Designing a minibinder against a UPF0225 protein

The target is a UPF0225 protein from Oceanospirillaceae, or possibly one domain of it.

Target sequence: MIKAQPLSNIPKSSEPCPCGSNKAYSLCCAPYINGTKPATTAKALMKSRYTAYFIKDEHYLFNTWHPSSRPARLDLAKDQTQWQQLKILNTKRGKVTDKKGWVSFAAFYLDEQGNPGVLKEESMFVREAGCWLYHSGTFID

Starting binder: DREALLAYIAYVQMKLAELMAAATSEVEIEKLNMLIEAFNGDPENFVDDYGDEKKFDEFLKEFKKDVKAEQ

All structures here are computed models, and the binding outcomes drawn from them are predictions rather than measurements.

What does Glu62Gln + Phe63Leu do to the binder? In helix 4, Glu62 has no steady target contact and Phe63 grazes target Thr97. The variant is predicted to bind more tightly and becomes the running best. Contacts at both positions stay much the same, but binder Asp49 trades a hydrogen bond with target Thr41 for a salt bridge with Lys43, and binder Asp66 leaves target Arg93 and Asp98. This trial cannot credit either replacement alone.

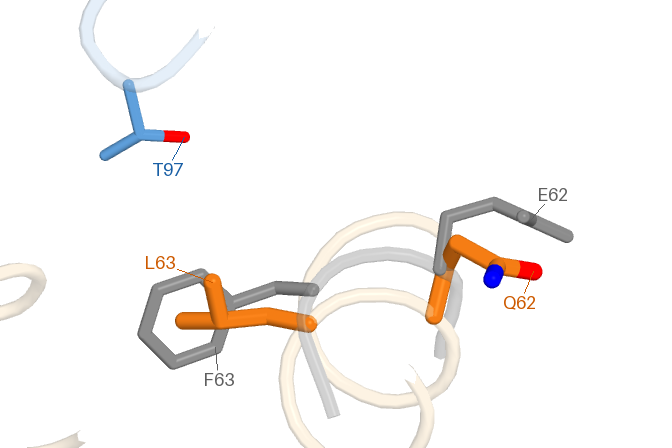
Glu62Gln + Phe63Leu with target Thr97, showing old side chains in gray, new ones in orange and target residues in blue. Throughout, dashed lines are the polar contacts of just the one model drawn; the text follows the consensus of the predictions, so the two can differ.

How does Lys31Arg + Leu35Asn fare? In helix 2, Lys31 rests on target Thr97, and Leu35 on Val96 and Thr97. Predicted binding is much weaker, with no reliable placement of the binder. Polar asparagine may be a poor partner for the valine.

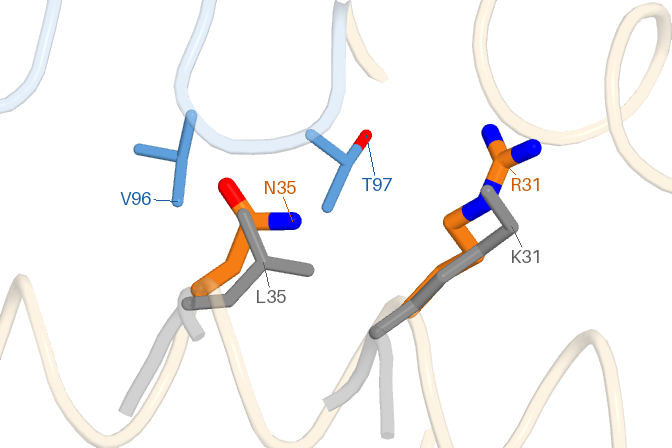
Lys31Arg + Leu35Asn with target Val96 and Thr97.

What about Lys31Arg + Leu35Met, at the same contacts with target Val96 and Thr97? This design is far inferior by the score, and its docking is uncertain. Methionine is nonpolar, so leucine's shape may matter, or the arginine common to both trials may be responsible.

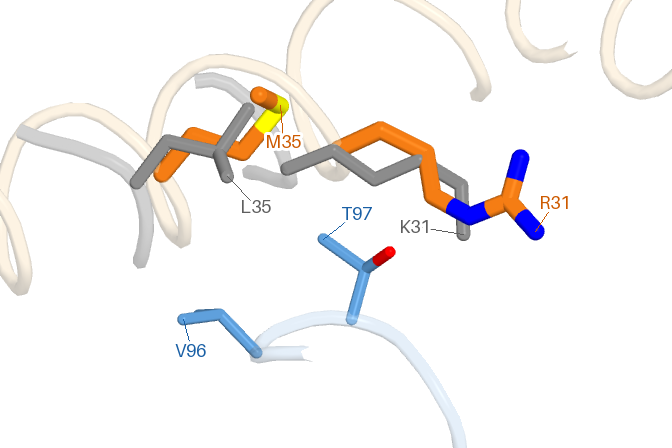
Lys31Arg + Leu35Met with target Val96 and Thr97.

What follows from Lys31Leu + Asp49Tyr? Lys31 lies against target Thr97, while Asp49 in helix 3 pairs with target Lys43. The variant is predicted to bind much more weakly. No dependable complex emerges, perhaps partly because tyrosine cannot keep the salt bridge.

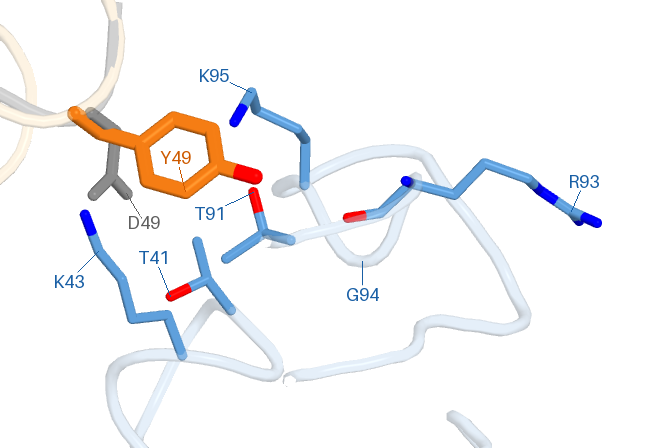
Asp49Tyr laid onto the earlier design's pose, with target Thr41, Lys43 and Lys95.

How does Gly41Asp + Leu63Thr compare? Gly41, ending helix 2, brushes target Lys37, and Leu63 brushes target Thr97. The pair is inferior by the score. Asp41 bridges to target Lys37, binder Asp42 switches from that lysine to target Lys23, and Thr63 makes no steady contact. The added charge pairing may not repay the loss of glycine or leucine.

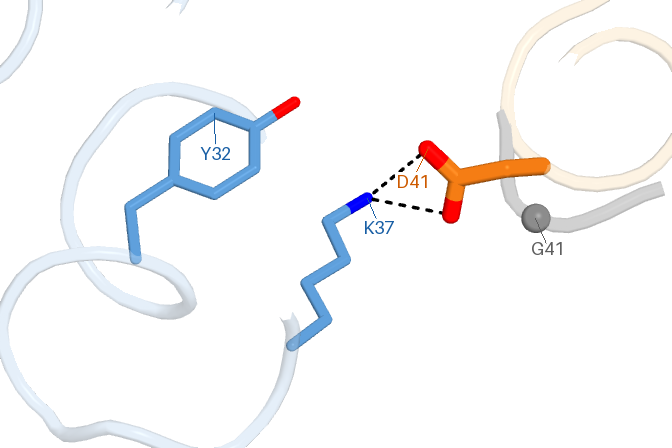
Gly41Asp with target Tyr32 and Lys37.

What happens with Met34Tyr + Asp42Gln? Met34 in helix 2 covers target Val96 and Thr97, and loop residue Asp42 pairs with target Lys37. Modeled binding is far weaker, and the binder finds no clear position. A rigid ring may fit poorly where flexible methionine sits.

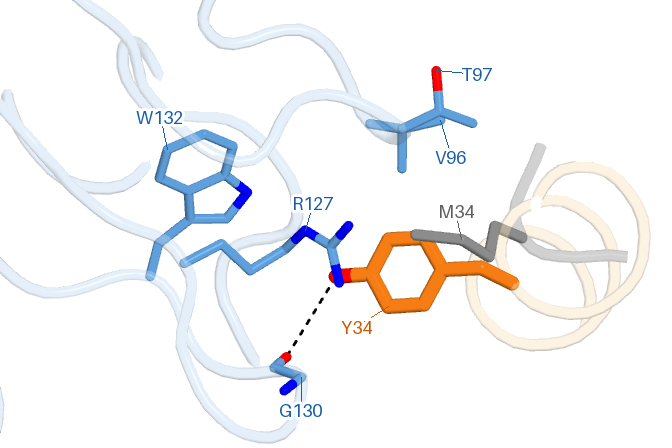
Met34Tyr with target Val96, Thr97, Arg127 and Trp132.

What is the effect of Ala7Glu, at a helix 1 position without steady target contact? Predicted binding is about the same, and the running best stays. Glutamate also makes no lasting contact, which probably explains the indifference.

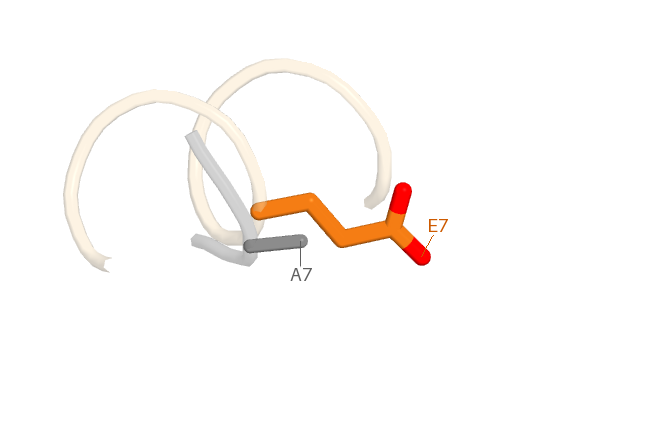
Ala7Glu, with no target residue near enough to draw.

Where does Met34Trp + Asp49Trp lead? Met34 meets target Val96 and Thr97, and Asp49 bridges to target Lys43. The result is far inferior by the score, with no trustworthy binding arrangement. The bulky rings, the lost charge or both could be responsible.

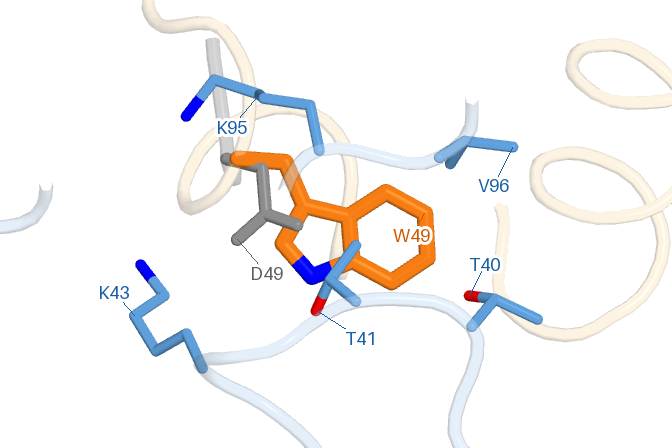
Asp49Trp laid onto the earlier design's pose, with target Thr41, Lys43 and Val96.

What does Asp42Ser do, given the loop aspartate's salt bridge with target Lys37? It is predicted to bind much more tightly and joins Gln62 and Leu63 in the running best. Serine only grazes that lysine, but helix 3 engages: binder Asn45 hydrogen-bonds to target Tyr32, and binder Asp48 gains a salt bridge with target Lys23 and a backbone hydrogen bond with Lys43. Binder Leu35, Phe46 and Asp49 lose their contacts with target Thr97, Val96 and Lys43, respectively. A small, neutral loop residue may let the binder settle into a better position.

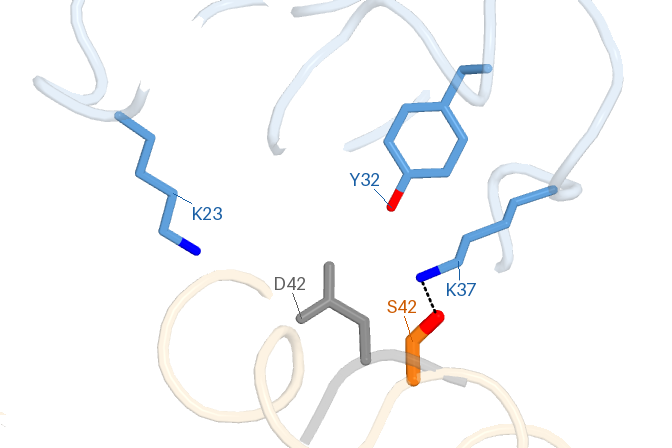
Asp42Ser with target Lys23, Tyr32 and Lys37.

How does the binder take Asn45Leu + Phe59Met? Asn45 hydrogen-bonds to target Tyr32, and Phe59 in helix 4 leans on target Lys95. Binding is expected to be far weaker, and the modeled placement is unreliable. Leucine's side chain cannot hydrogen-bond, though losing the aromatic ring may also matter.

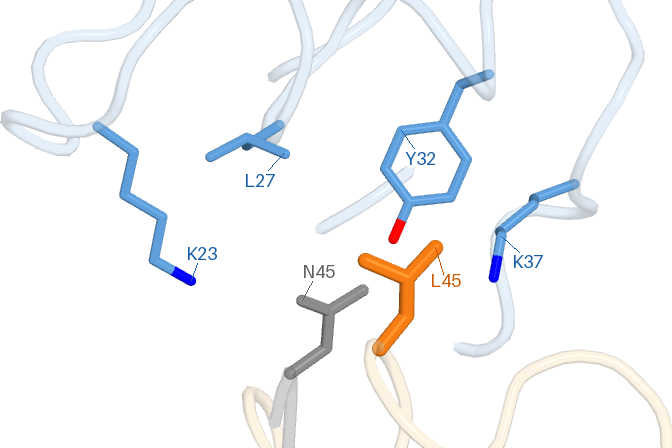
Asn45Leu with target Lys23, Leu27, Tyr32 and Lys37.

And Asn45His + Lys55Glu? Asn45 bonds to target Tyr32, while Lys55 in helix 4 has no steady partner on the target. The variant is about level by the score and is not kept. His45 hydrogen-bonds to target Lys23 instead, and binder Gln62 settles against target Arg93. One polar contact seems able to stand in for another.

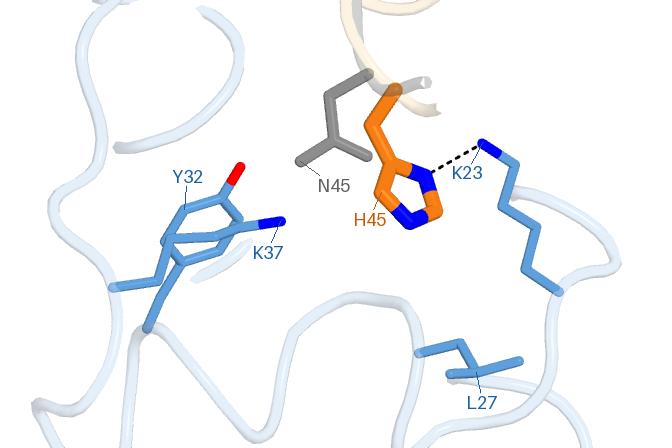
Asn45His with target Lys23, Leu27, Tyr32 and Lys37.

What comes of Val47Ala, at a helix 3 position lacking steady target contact? The design is predicted to bind more weakly. Ala47 has no steady contact either, yet binder Ala38 loses target Thr40 and Val96, while binder Leu35 gains target Thr97 and binder Asn45 bonds to target Lys23. Valine may support the helices from within the binder.

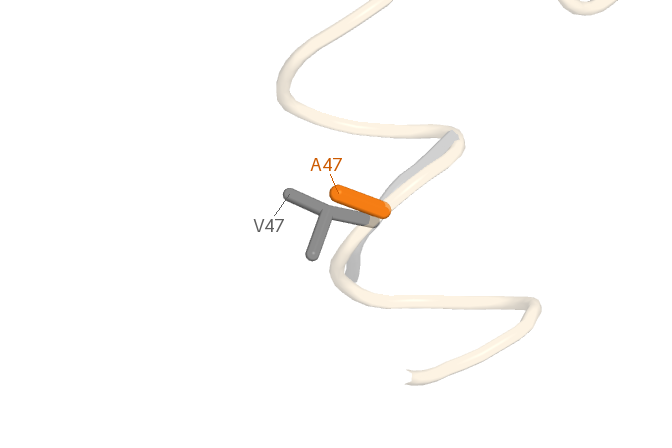
Val47Ala, with no target residue near enough to draw.

How does Lys31Thr + Tyr50Glu turn out? Lys31 touches target Thr97; Tyr50 in helix 3 lies against target Thr41 and Lys95 and hydrogen-bonds to the Val96 backbone. By the score it is far inferior, without a credible docked position. Glutamate probably cannot reproduce tyrosine's broad ring and reach, although Thr31 may share the blame.

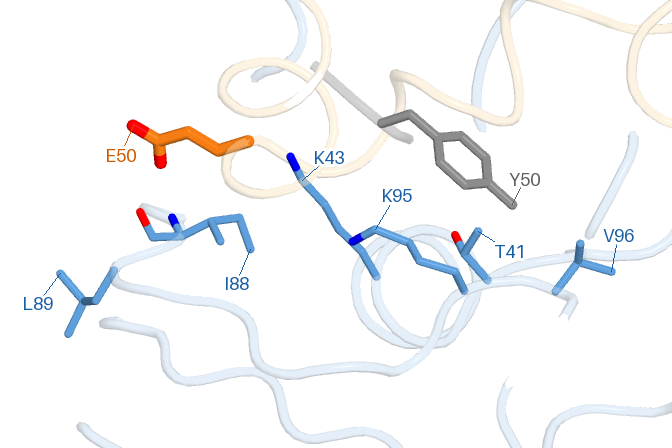
Tyr50Glu laid onto the earlier design's pose, with target Thr41, Lys95 and Val96.

What about Gln62Glu, which restores the starting residue where glutamine just skims target Arg93? Predicted binding is much weaker. Glu62 makes no steady contact, despite a charge that could suit arginine. This suggests that glutamine matters here, but the contacts do not explain so large an effect.

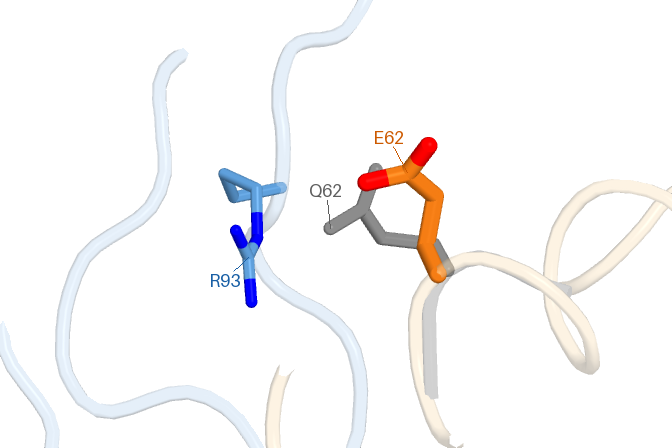
Gln62Glu with target Arg93.

What does Phe59Gln + Gln62Glu give? Phe59 rests on target Lys95, and Gln62 lightly touches target Arg93. It is inferior to the running best by the score, though less markedly than Gln62Glu alone. Gln59 still meets target Lys95, and Glu62 remains unengaged. Binder Asp48, Tyr50 and Leu63 lose contacts as binder Leu35, Asn45 and Phe46 gain them, a rearrangement that may soften the cost of glutamate.

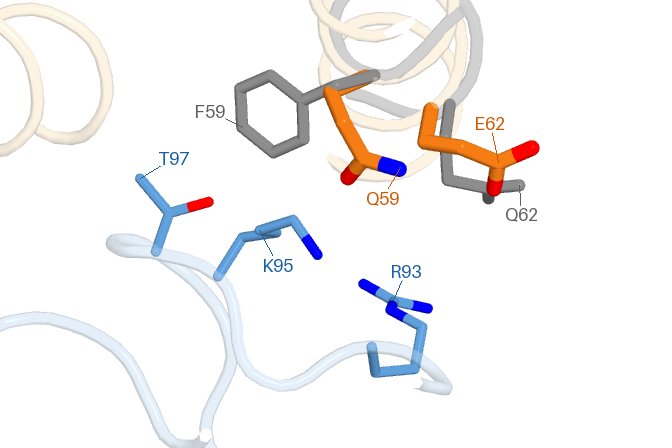
Phe59Gln + Gln62Glu with target Arg93, Lys95 and Thr97.

How does Tyr50Gln + Phe59Asp perform? Both old rings press against target Lys95, and Tyr50 also engages target Thr41 and the Val96 backbone. The variant is predicted to bind far more weakly, with no well-defined complex. The lysine's nonpolar stem may be better served by these rings than by a polar pair.

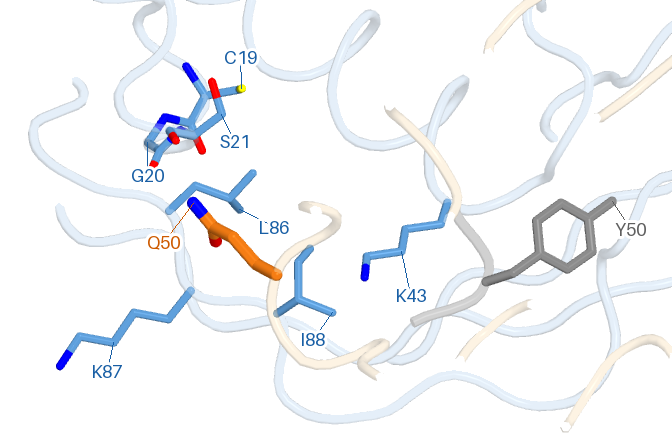
Tyr50Gln laid onto the earlier design's pose, with target Lys43, Lys87 and Ile88.

What results from Gly41Ala, where glycine makes glancing contact with target Lys37? It is far inferior by the score, and the binder's position becomes uncertain. Crowding alone is an unlikely reason, since the earlier variant with the larger Asp41 still docks. The end of helix 2 may instead favor a backbone shape that glycine adopts most easily.

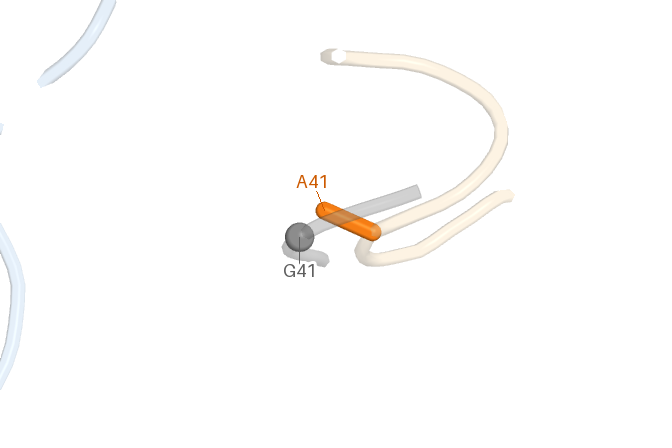
Gly41Ala, with no target residue near enough to draw.

The best design overall carries Asp42Ser + Glu62Gln + Phe63Leu. It has a confidently modeled interface and is predicted to bind much more tightly than the starting binder.

Final binder: DREALLAYIAYVQMKLAELMAAATSEVEIEKLNMLIEAFNGSPENFVDDYGDEKKFDEFLKQLKKDVKAEQ

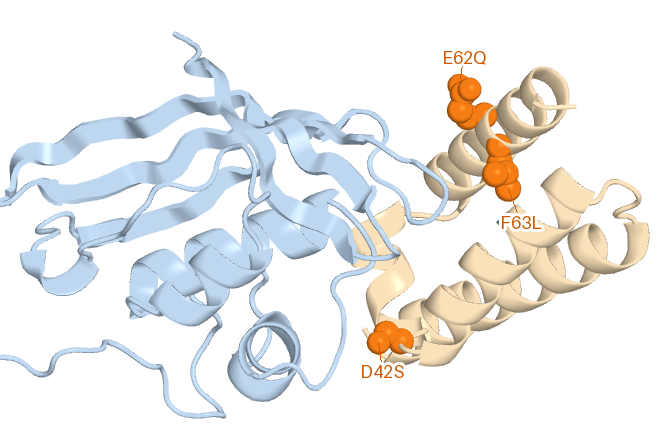
The final complex, with the target in pale blue, the binder in pale orange and side chains that differ from the start as orange spheres.

Against this target, the predictions favor nonpolar cover for Val96 and Thr97, supplied by binder Met34, Leu35, Ala38, Leu63 and probably the stem of Lys31. They also favor binder rings at 50 and 59 against target Lys95, with Tyr50 hydrogen-bonding to the target backbone. Polar groups complete the interface: binder Glu44, Asp48 and Asp66 pair with target Lys37, Lys23 and Arg93, respectively, while binder Asn45 and Asp49 hydrogen-bond to target Tyr32 and Thr41.

Binder positions with little direct contact matter too, and the predictions prefer glycine at 41, small neutral serine at 42, valine at 47 and glutamine at 62. They disfavor large rings at 34 and 49 and the replacements tried at 31, 35 and 50, though that evidence comes only from paired changes. They also argue against keeping a salt bridge for its own sake, since the largest predicted gain comes with giving one up.